Q: The target is a Roadblock/LAMTOR2 domain-containing protein from Candidatus Thiomargarita nelsonii, possibly just one domain of it, and the binder is a nanobody.

Target: MASRIEKLNSILRDLQLDVSDIEAGALVSEDGLLLASALPPNVDPDNIGGVVALLIQLADRAVTELQQGNLERLIIQSENGYSLVSKAPKNTFIVVLARKGSTLGMLLMKIDGAVAQISKIM

Starting nanobody: QVQLVESGGGLVQAGGSLRLSCAASGSILSKYVTGWYRQAPGKQRELVAAIARGDVLYYADSVKGRFTLSRDNAKNTVYLQMNSLKPEDTAVYYCNVYKGKEYWGQGTQVTVSS

Predicted structure:
């Protein structure tokens, strides 16, 4: 019987396999702890978690100050691709790093599907 | 509830140094994003420096190379070492932690004279 962590890791890996442009994925708590991941082997999970936690705080503050309601996702487009952070259940966030190739709309649709799957087991 | 207490502020001449401390009840500064903000008279509060899990650090451009943020997880304390202080650094400095929402300390005054 697969553990919850194993099921979460499988959702992230399946997302990565489904969309070849997705290079890495993680499920992260608001304080930066990786609850599940599909990361390259030489990546420090605490470093990625710390970066995401800082980004979440600053983005949440920004939407609050601009009276835009609650933070739902953060979209960062860079020279080499996208860094996408979307809200998931129980104060967690799915993090996706993708190279250019897929459209942003396609990436977000696939991420929303993964969040729905995460919701079923959390 | 999170309680934050700043200390270490004061009056110092330009070029001088101060070390600010932020202590919290509970073991929250080792986990959650913690930072220092400052507010000068008539200005908005601005982020000065922040530290996150994995010792991920952020510094505002105006303080890079002069200020150093560190933490002592055993003491649940975060420090801001401020060197080469300028009159423009004069402000009330606030400690901040993000745990679902932002929590703030009372602030400590830093005054840098010419």
């Amino acid at each position: 019987m697969a553990s919850r962590i194993e099921k979460l890791n499988s959702i992230l890996r399946d997302l990565q396999l489904d969309v070849s442009d997705i290079e890495a994925g993680a499920l992260v708590s608001e304080d930066g702890l990786l609850l599940a991941s599909a990361l390259p082997p030489n990546v420090d999970p605490d470093n990625i978690g710390g970066v995401v936690a800082l980004l979440i705080q600053l983005a949440d503050r920004a939407v609050t100050e601009l009276q835009q309601g609650n933070l739902e996702r953060l979209i960062i487009q860079s020279e080499n691709g996208y860094s996408l952070v979307s809200k998931a259940p129980k104060n967690t966030f799915i993090v996706v790093l993708a190279r250019k190739g897929s459209t942003l709309g396609m990436l977000l649709m696939k991420i929303d599907g993964a969040v729905a799957q995460i919701s079923k087991i959390m | 509830q999170v309680q934050l207490v700043e200390s270490g502020g004061g009056l110092v001449q330009a070029g001088g140094s101060l070390r600010l401390s932020c202590a919290a009840s509970g073991s929250i500064l080792s986990k959650y994003v913690t930072g220092w903000y400052r507010q000068a008279p008539g200005k908005q509060r601005e982020l000065v420096a922040a530290i996150a899990r994995g010792d991920v650090l952020y510094y505002a451009d105006s303080v890079k190379g002069r200020f150093t943020l560190s933490r002592d997880n055993a003491k649940n304390t975060v420090y801001l070492q401020m060197n080469s202080l300028k009159p423009e650094d004069t402000a009330v400095y606030y400690c901040n932690v993000y745990k679902g929402k932002e929590y703030w300390g009372q602030g400590t005054q830093v005054t840098v004279s010419s």

How does the starting design sit?

A: Every structure and binding outcome here comes from computation, not measurement. Numbering runs sequentially along each chain, with no antibody scheme. The nanobody covers a helical face of the target and an adjacent acidic loop. Its V33, A52 and V56 lie on the target's helical stretch from N47 to Q57, and its framework Y37 and L47 touch target R61 and L58. In CDR2, R53 forms a salt bridge with target D31. In CDR3, N96, Y98, G100 and E102 make hydrogen bonds involving target E30, Q57 and D60.

Q: Is predicted binding preserved, improved, or reduced following V56P in the nanobody?

A: Reduced. This CDR2 valine rests against target N47, G50 and V51, while the mutant has no reliable placement. Proline restricts the backbone and may be unable to present the same surface.

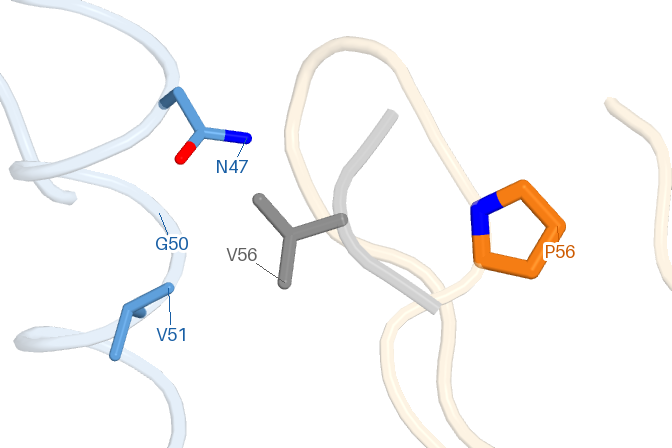
V56P is overlaid on the earlier pose beside target N47, G50 and V51, with the old side chain gray, the new one orange and the target's residues blue. Throughout, dashed lines are the polar contacts of just the one model drawn; the discussion ignores those that don't recur across predictions.

Q: Does V56N impair binding?

A: Yes, predicted binding is impaired, and the docking becomes uncertain. Asparagine is close to valine in size but polar, probably a poor match for target G50 and V51.

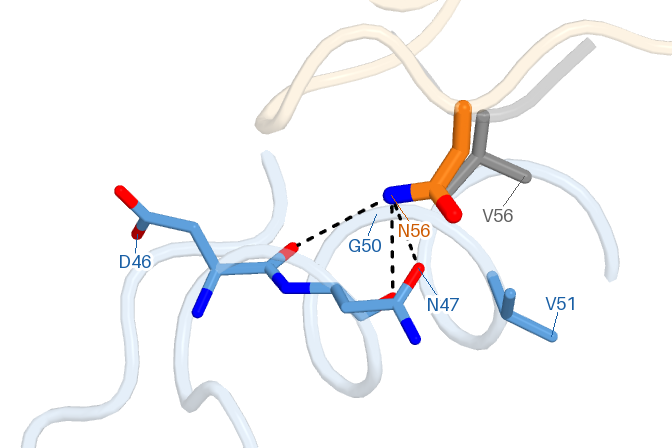
V56N is shown with target D46, N47, G50 and V51.

Q: Does Y32D improve complementarity at the interface?

A: No, predicted binding worsens. The CDR1 tyrosine leans on target D31, and with aspartate no clear pose emerges. A negative charge beside target E30 and D31 is likely to be repelled.

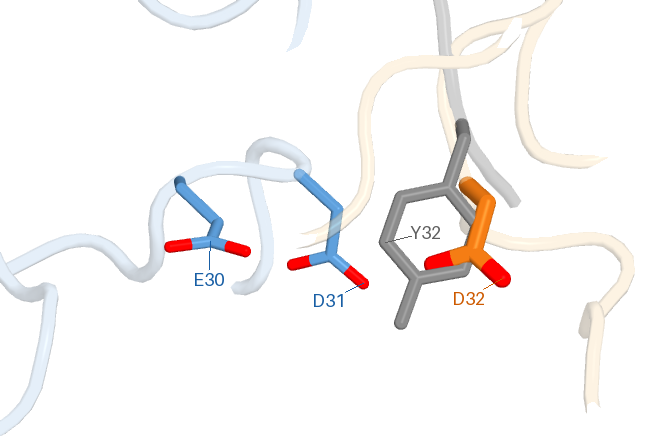
Y32D appears next to target E30 and D31.

Q: What does V56S do to binding?

A: It reduces it in the prediction, leaving the placement unresolved. Serine is smaller and more polar than valine. Taken together, the three replacements suggest that the patch around target G50 and V51 suits a branched, nonpolar side chain.

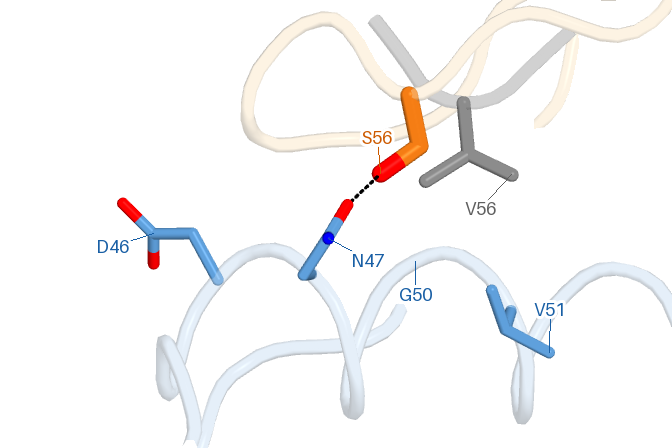
V56S is drawn with target D46, N47, G50 and V51.

Q: Does A52Q weaken binding?

A: Yes, it is predicted to. The CDR2 alanine sits against target G50, where the lack of a side chain lets the helix come close. Glutamine probably needs too much room, and the mutant finds no convincing fit.

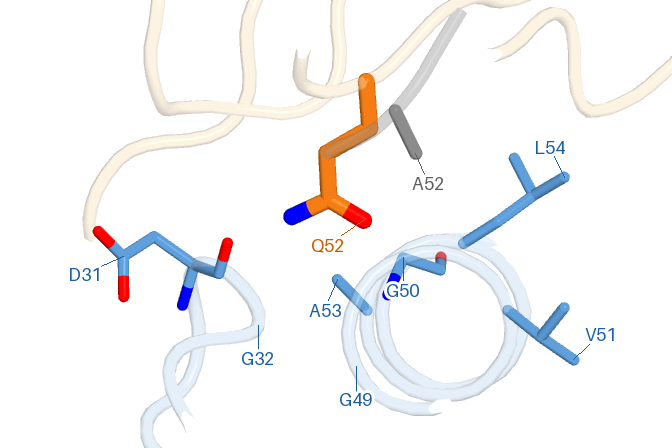
A52Q is laid onto the earlier pose near target G50, V51, A53 and L54.

Q: Does G54N make for a better fit?

A: No, modelled binding worsens, with no dependable pose. This CDR2 glycine only grazes target D46, so contacts explain little. The loop may rely on glycine's backbone freedom.

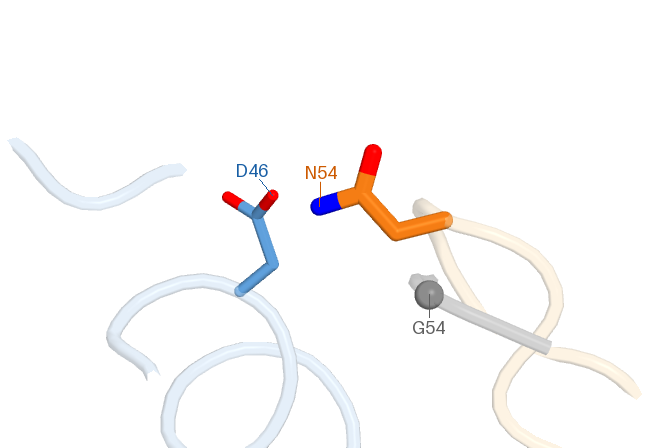
G54N is shown beside target D46.

Q: Is binding preserved, improved, or reduced with Y32A and G100F together?

A: Reduced, according to the prediction. Nanobody Y32 touches target D31, and the G100 backbone hydrogen-bonds to target E30; neither contact can be confirmed in the poorly placed mutant. One replacement removes a ring and the other adds one near the acidic loop, but their effects cannot be separated.

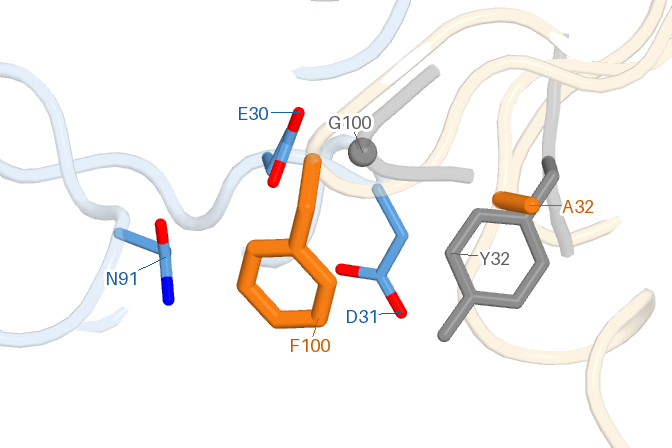
Y32A and G100F appear with target E30, D31 and N91.

Q: Does pairing K31P with V33I impair binding?

A: Yes, computed binding is impaired and the pose is in doubt. In CDR1, K31 just brushes target D31, while V33 nestles against target A53, L54 and Q57. Proline could distort the loop, or isoleucine could crowd the helix.

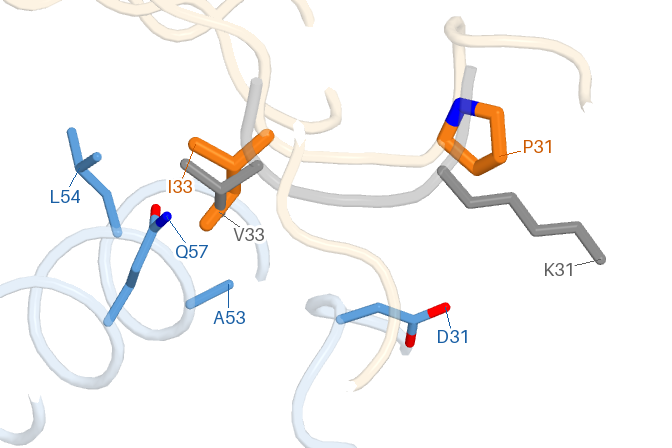
K31P and V33I are drawn with target D31, A53, L54 and Q57.

Q: Does Y58L improve complementarity?

A: Yes, predicted binding improves. The CDR2 tyrosine skims target L54, and the leucine just as lightly meets the target's L58. The gains lie elsewhere, as nanobody A52 and V56 now both pack against target L54. A smaller side chain may let CDR2 settle closer to this hydrophobic patch. The Y58L mutant becomes the best design so far.

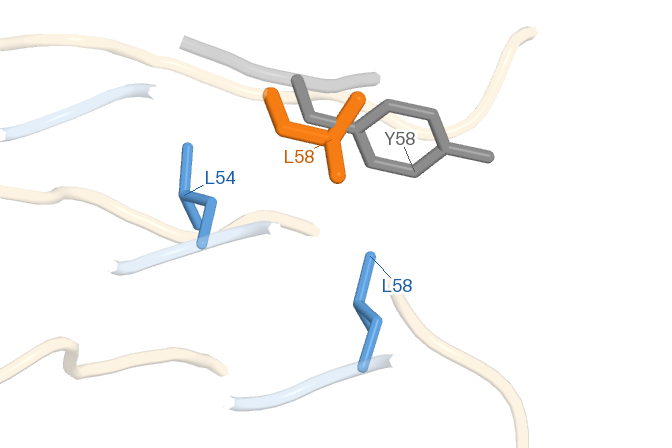
The nanobody's Y58L is shown with target L54 and L58.

Q: On that background, how does binding respond to Y32P?

A: It is preserved in the prediction. Here the tyrosine lies against target E30 and D31, whereas proline scarcely reaches D31. The ring therefore seems dispensable, which points to charge as aspartate's problem at this position. With no clear gain, the replacement is not kept.

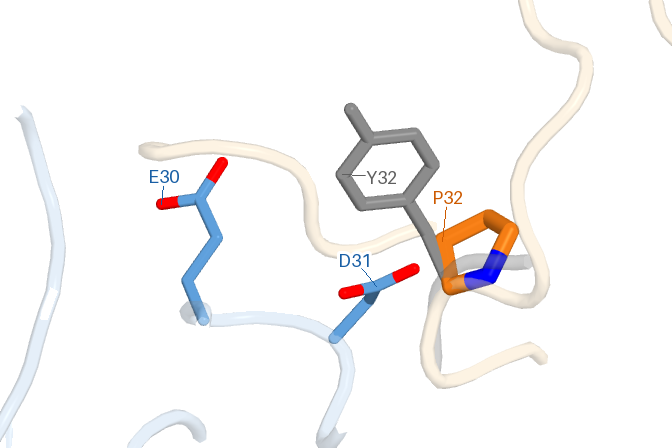
Y32P appears beside target E30 and D31.

Q: Does G100R impair binding?

A: No, predicted binding is left intact, at about the same level. Arginine retains the backbone hydrogen bond to target E30 and adds contact with target N91, but forms no salt bridge with E30. There is evidently room for a long side chain, though little reward, and glycine stays.

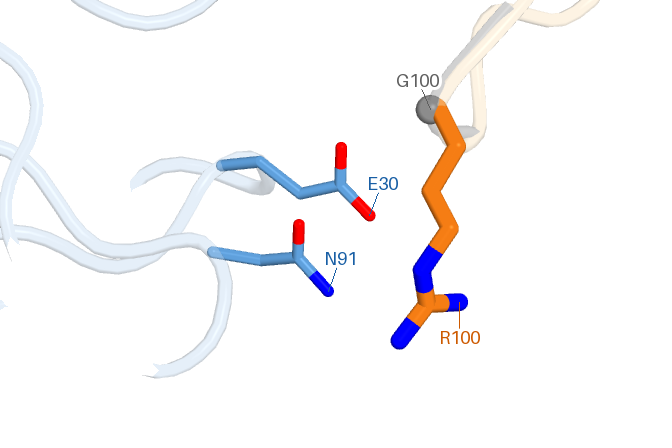
G100R is drawn with target E30 and N91.

Q: Does K31W improve the fit?

A: No, binding is predicted to worsen. In the best design so far, the lysine lies against target D31, which tryptophan hardly touches. Losing a flexible, positive side chain beside that aspartate is a plausible cause.

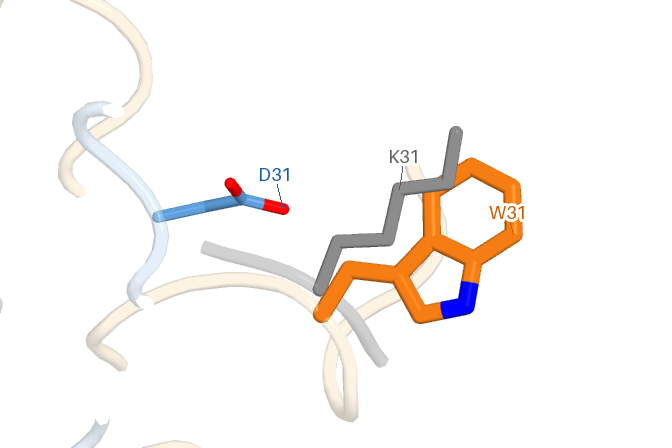
The nanobody's K31W is shown beside target D31.

Q: Is binding preserved, improved, or reduced following G54T with Y98L?

A: Greatly reduced in the prediction, and no trustworthy pose remains. Nanobody G54 has only a glancing contact with target D46, but Y98 covers target I56, Q57 and D60 and hydrogen-bonds to D60. Leucine cannot make that bond. Still, replacing G54 alone with asparagine is also unfavorable, so the loss cannot be pinned on Y98L.

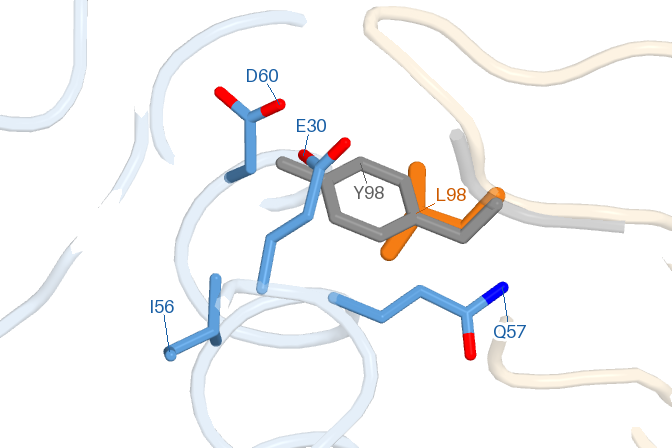
Y98L is overlaid on the earlier pose with target E30, I56, Q57 and D60.

Q: Does E102S impair binding?

A: Yes, modelled binding is severely impaired. In the best design so far, this CDR3 glutamate hydrogen-bonds to target Q57 and lies against target R61, forming a salt bridge. Serine has neither the reach nor the charge, which probably explains why the mutant has no settled placement.

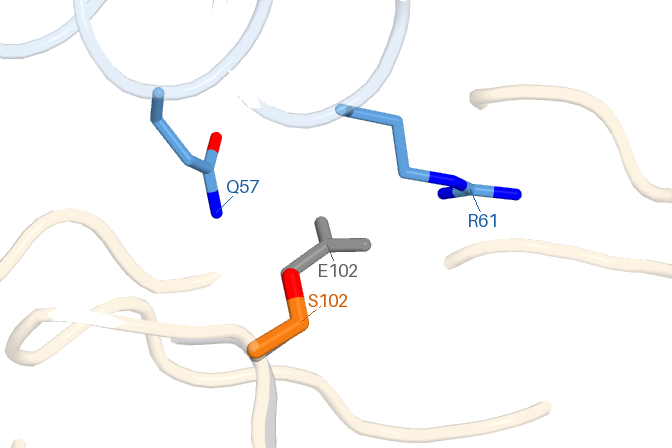
E102S appears with target Q57 and R61.

Q: Does R53L improve complementarity?

A: No, predicted binding worsens sharply, and the docking is unclear. The arginine pairs with the charge of target D31, hydrogen-bonds to that residue's backbone, and lies along target G32, L33 and D46. Leucine offers nonpolar surface but neither polar interaction, so it likely removes an anchor.

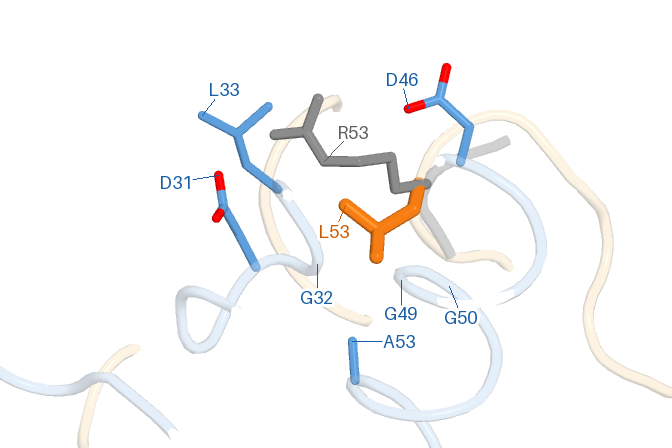
R53L is laid onto the earlier pose near target D31, G32, L33 and D46.

Q: Where does G100S leave binding?

A: Improved, in the prediction. Serine keeps the backbone hydrogen bond to target E30 and adds a second through its side chain. A short hydroxyl seems well placed for a bond that arginine does not make. G100S joins Y58L in the best design so far.

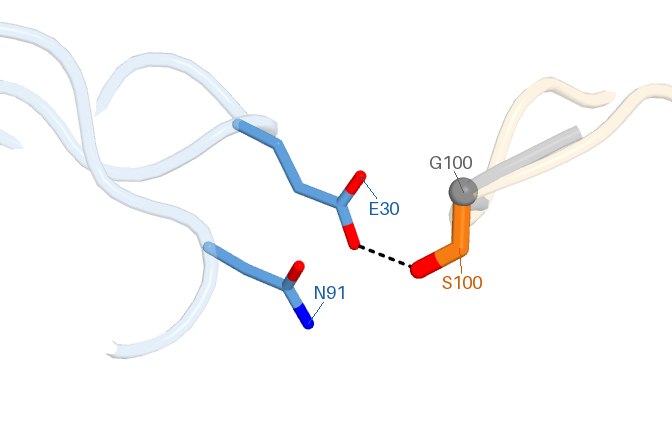
G100S is drawn with target E30 and N91.

Q: Does combining S30P and Y32P impair binding?

A: No, it improves predicted binding. Nanobody S30 has no consistent target contact, Y32 rests on target E30 and D31, and each proline only brushes D31. Their neighbors gain, however: nanobody L29 now packs against target E30 and D31, and the K31 backbone hydrogen-bonds to D31. The prolines may hold CDR1 in a shape that suits the acidic loop. Y32P alone is neutral on the earlier background, but S30P is never tested alone, so the credit goes to the pair. Both are carried forward.

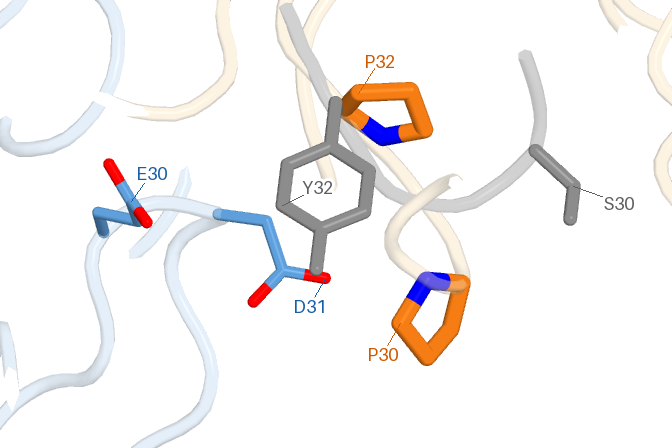
The nanobody's S30P and Y32P are shown with target E30 and D31.

Q: Does S100D improve complementarity?

A: No, computed binding becomes far worse. The backbone hydrogen bond to target E30 survives, but the side-chain bond goes, and nanobody E102 loses its packing against target R61. Aspartate is probably repelled by E30, which may disturb the rest of CDR3. Serine stays.

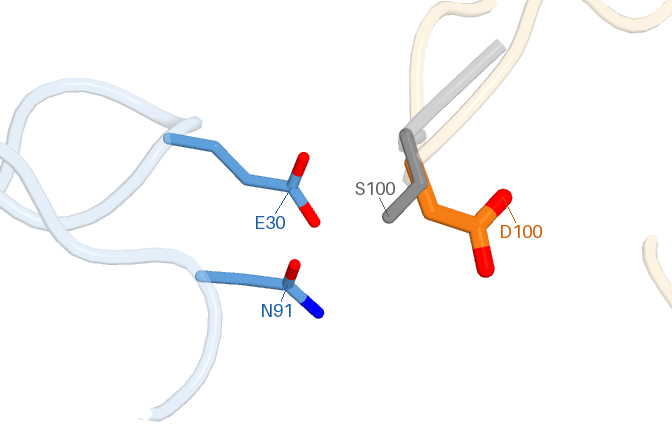
S100D appears with target E30 and N91.

Q: Is binding preserved, improved, or reduced following R53H with S100D?

A: Greatly reduced in the prediction, with no credible pose. Histidine is shorter than arginine and mostly uncharged, so it is unlikely to keep the salt bridge to target D31, while aspartate gives up serine's side-chain bond to target E30. Because S100D alone already brings a large loss, the share due to R53H is unknown.

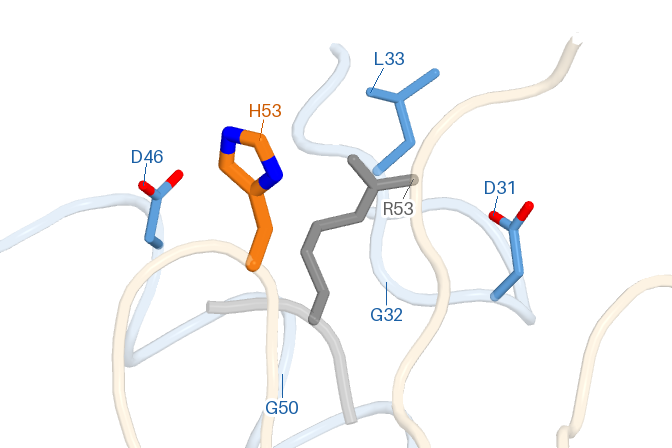
R53H is drawn with target D31, G32, L33, D46 and G50.

Q: Which design is best overall?

A: The one carrying S30P, Y32P, Y58L and G100S. Its predicted binding is far better than the starting design's, and its interface is modelled with confidence.

Final nanobody: QVQLVESGGGLVQAGGSLRLSCAASGSILPKPVTGWYRQAPGKQRELVAAIARGDVLLYADSVKGRFTLSRDNAKNTVYLQMNSLKPEDTAVYYCNVYKSKEYWGQGTQVTVSS

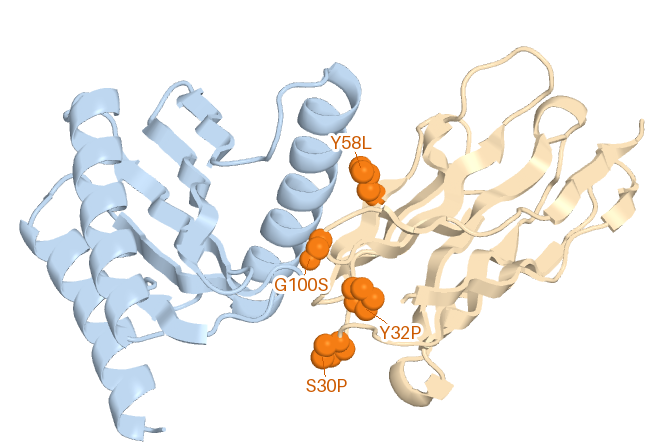
The whole final complex shows the target in pale blue and the binder in pale orange, with side chains that differ from the start as orange spheres.

Q: What does this target want from a binder?

A: At the target's acidic loop, the predictions favor positive charge and hydrogen-bond donors: nanobody R53 for target D31, a lysine at 31, and a small hydroxyl at 100 for target E30. Prolines at nanobody positions 30 and 32 together appear to bring CDR1 against that loop.

On the helix around target G50, V51 and L54, they favor compact nonpolar side chains, namely nanobody A52 and V56, with leucine over tyrosine at 58 and glycine kept at 54. Nanobody V33 also packs here, though it is never varied alone.

At target Q57, D60 and R61, they favor polar partners with enough reach, most clearly the negatively charged nanobody E102. Nanobody Y37, N96 and Y98 also form modelled hydrogen bonds here, but their individual worth is untested.

The predictions argue against aspartate at nanobody positions 32 and 100, tryptophan at 31, a long side chain at 52, proline or small polar residues at 56, and giving up the charges of R53 or E102.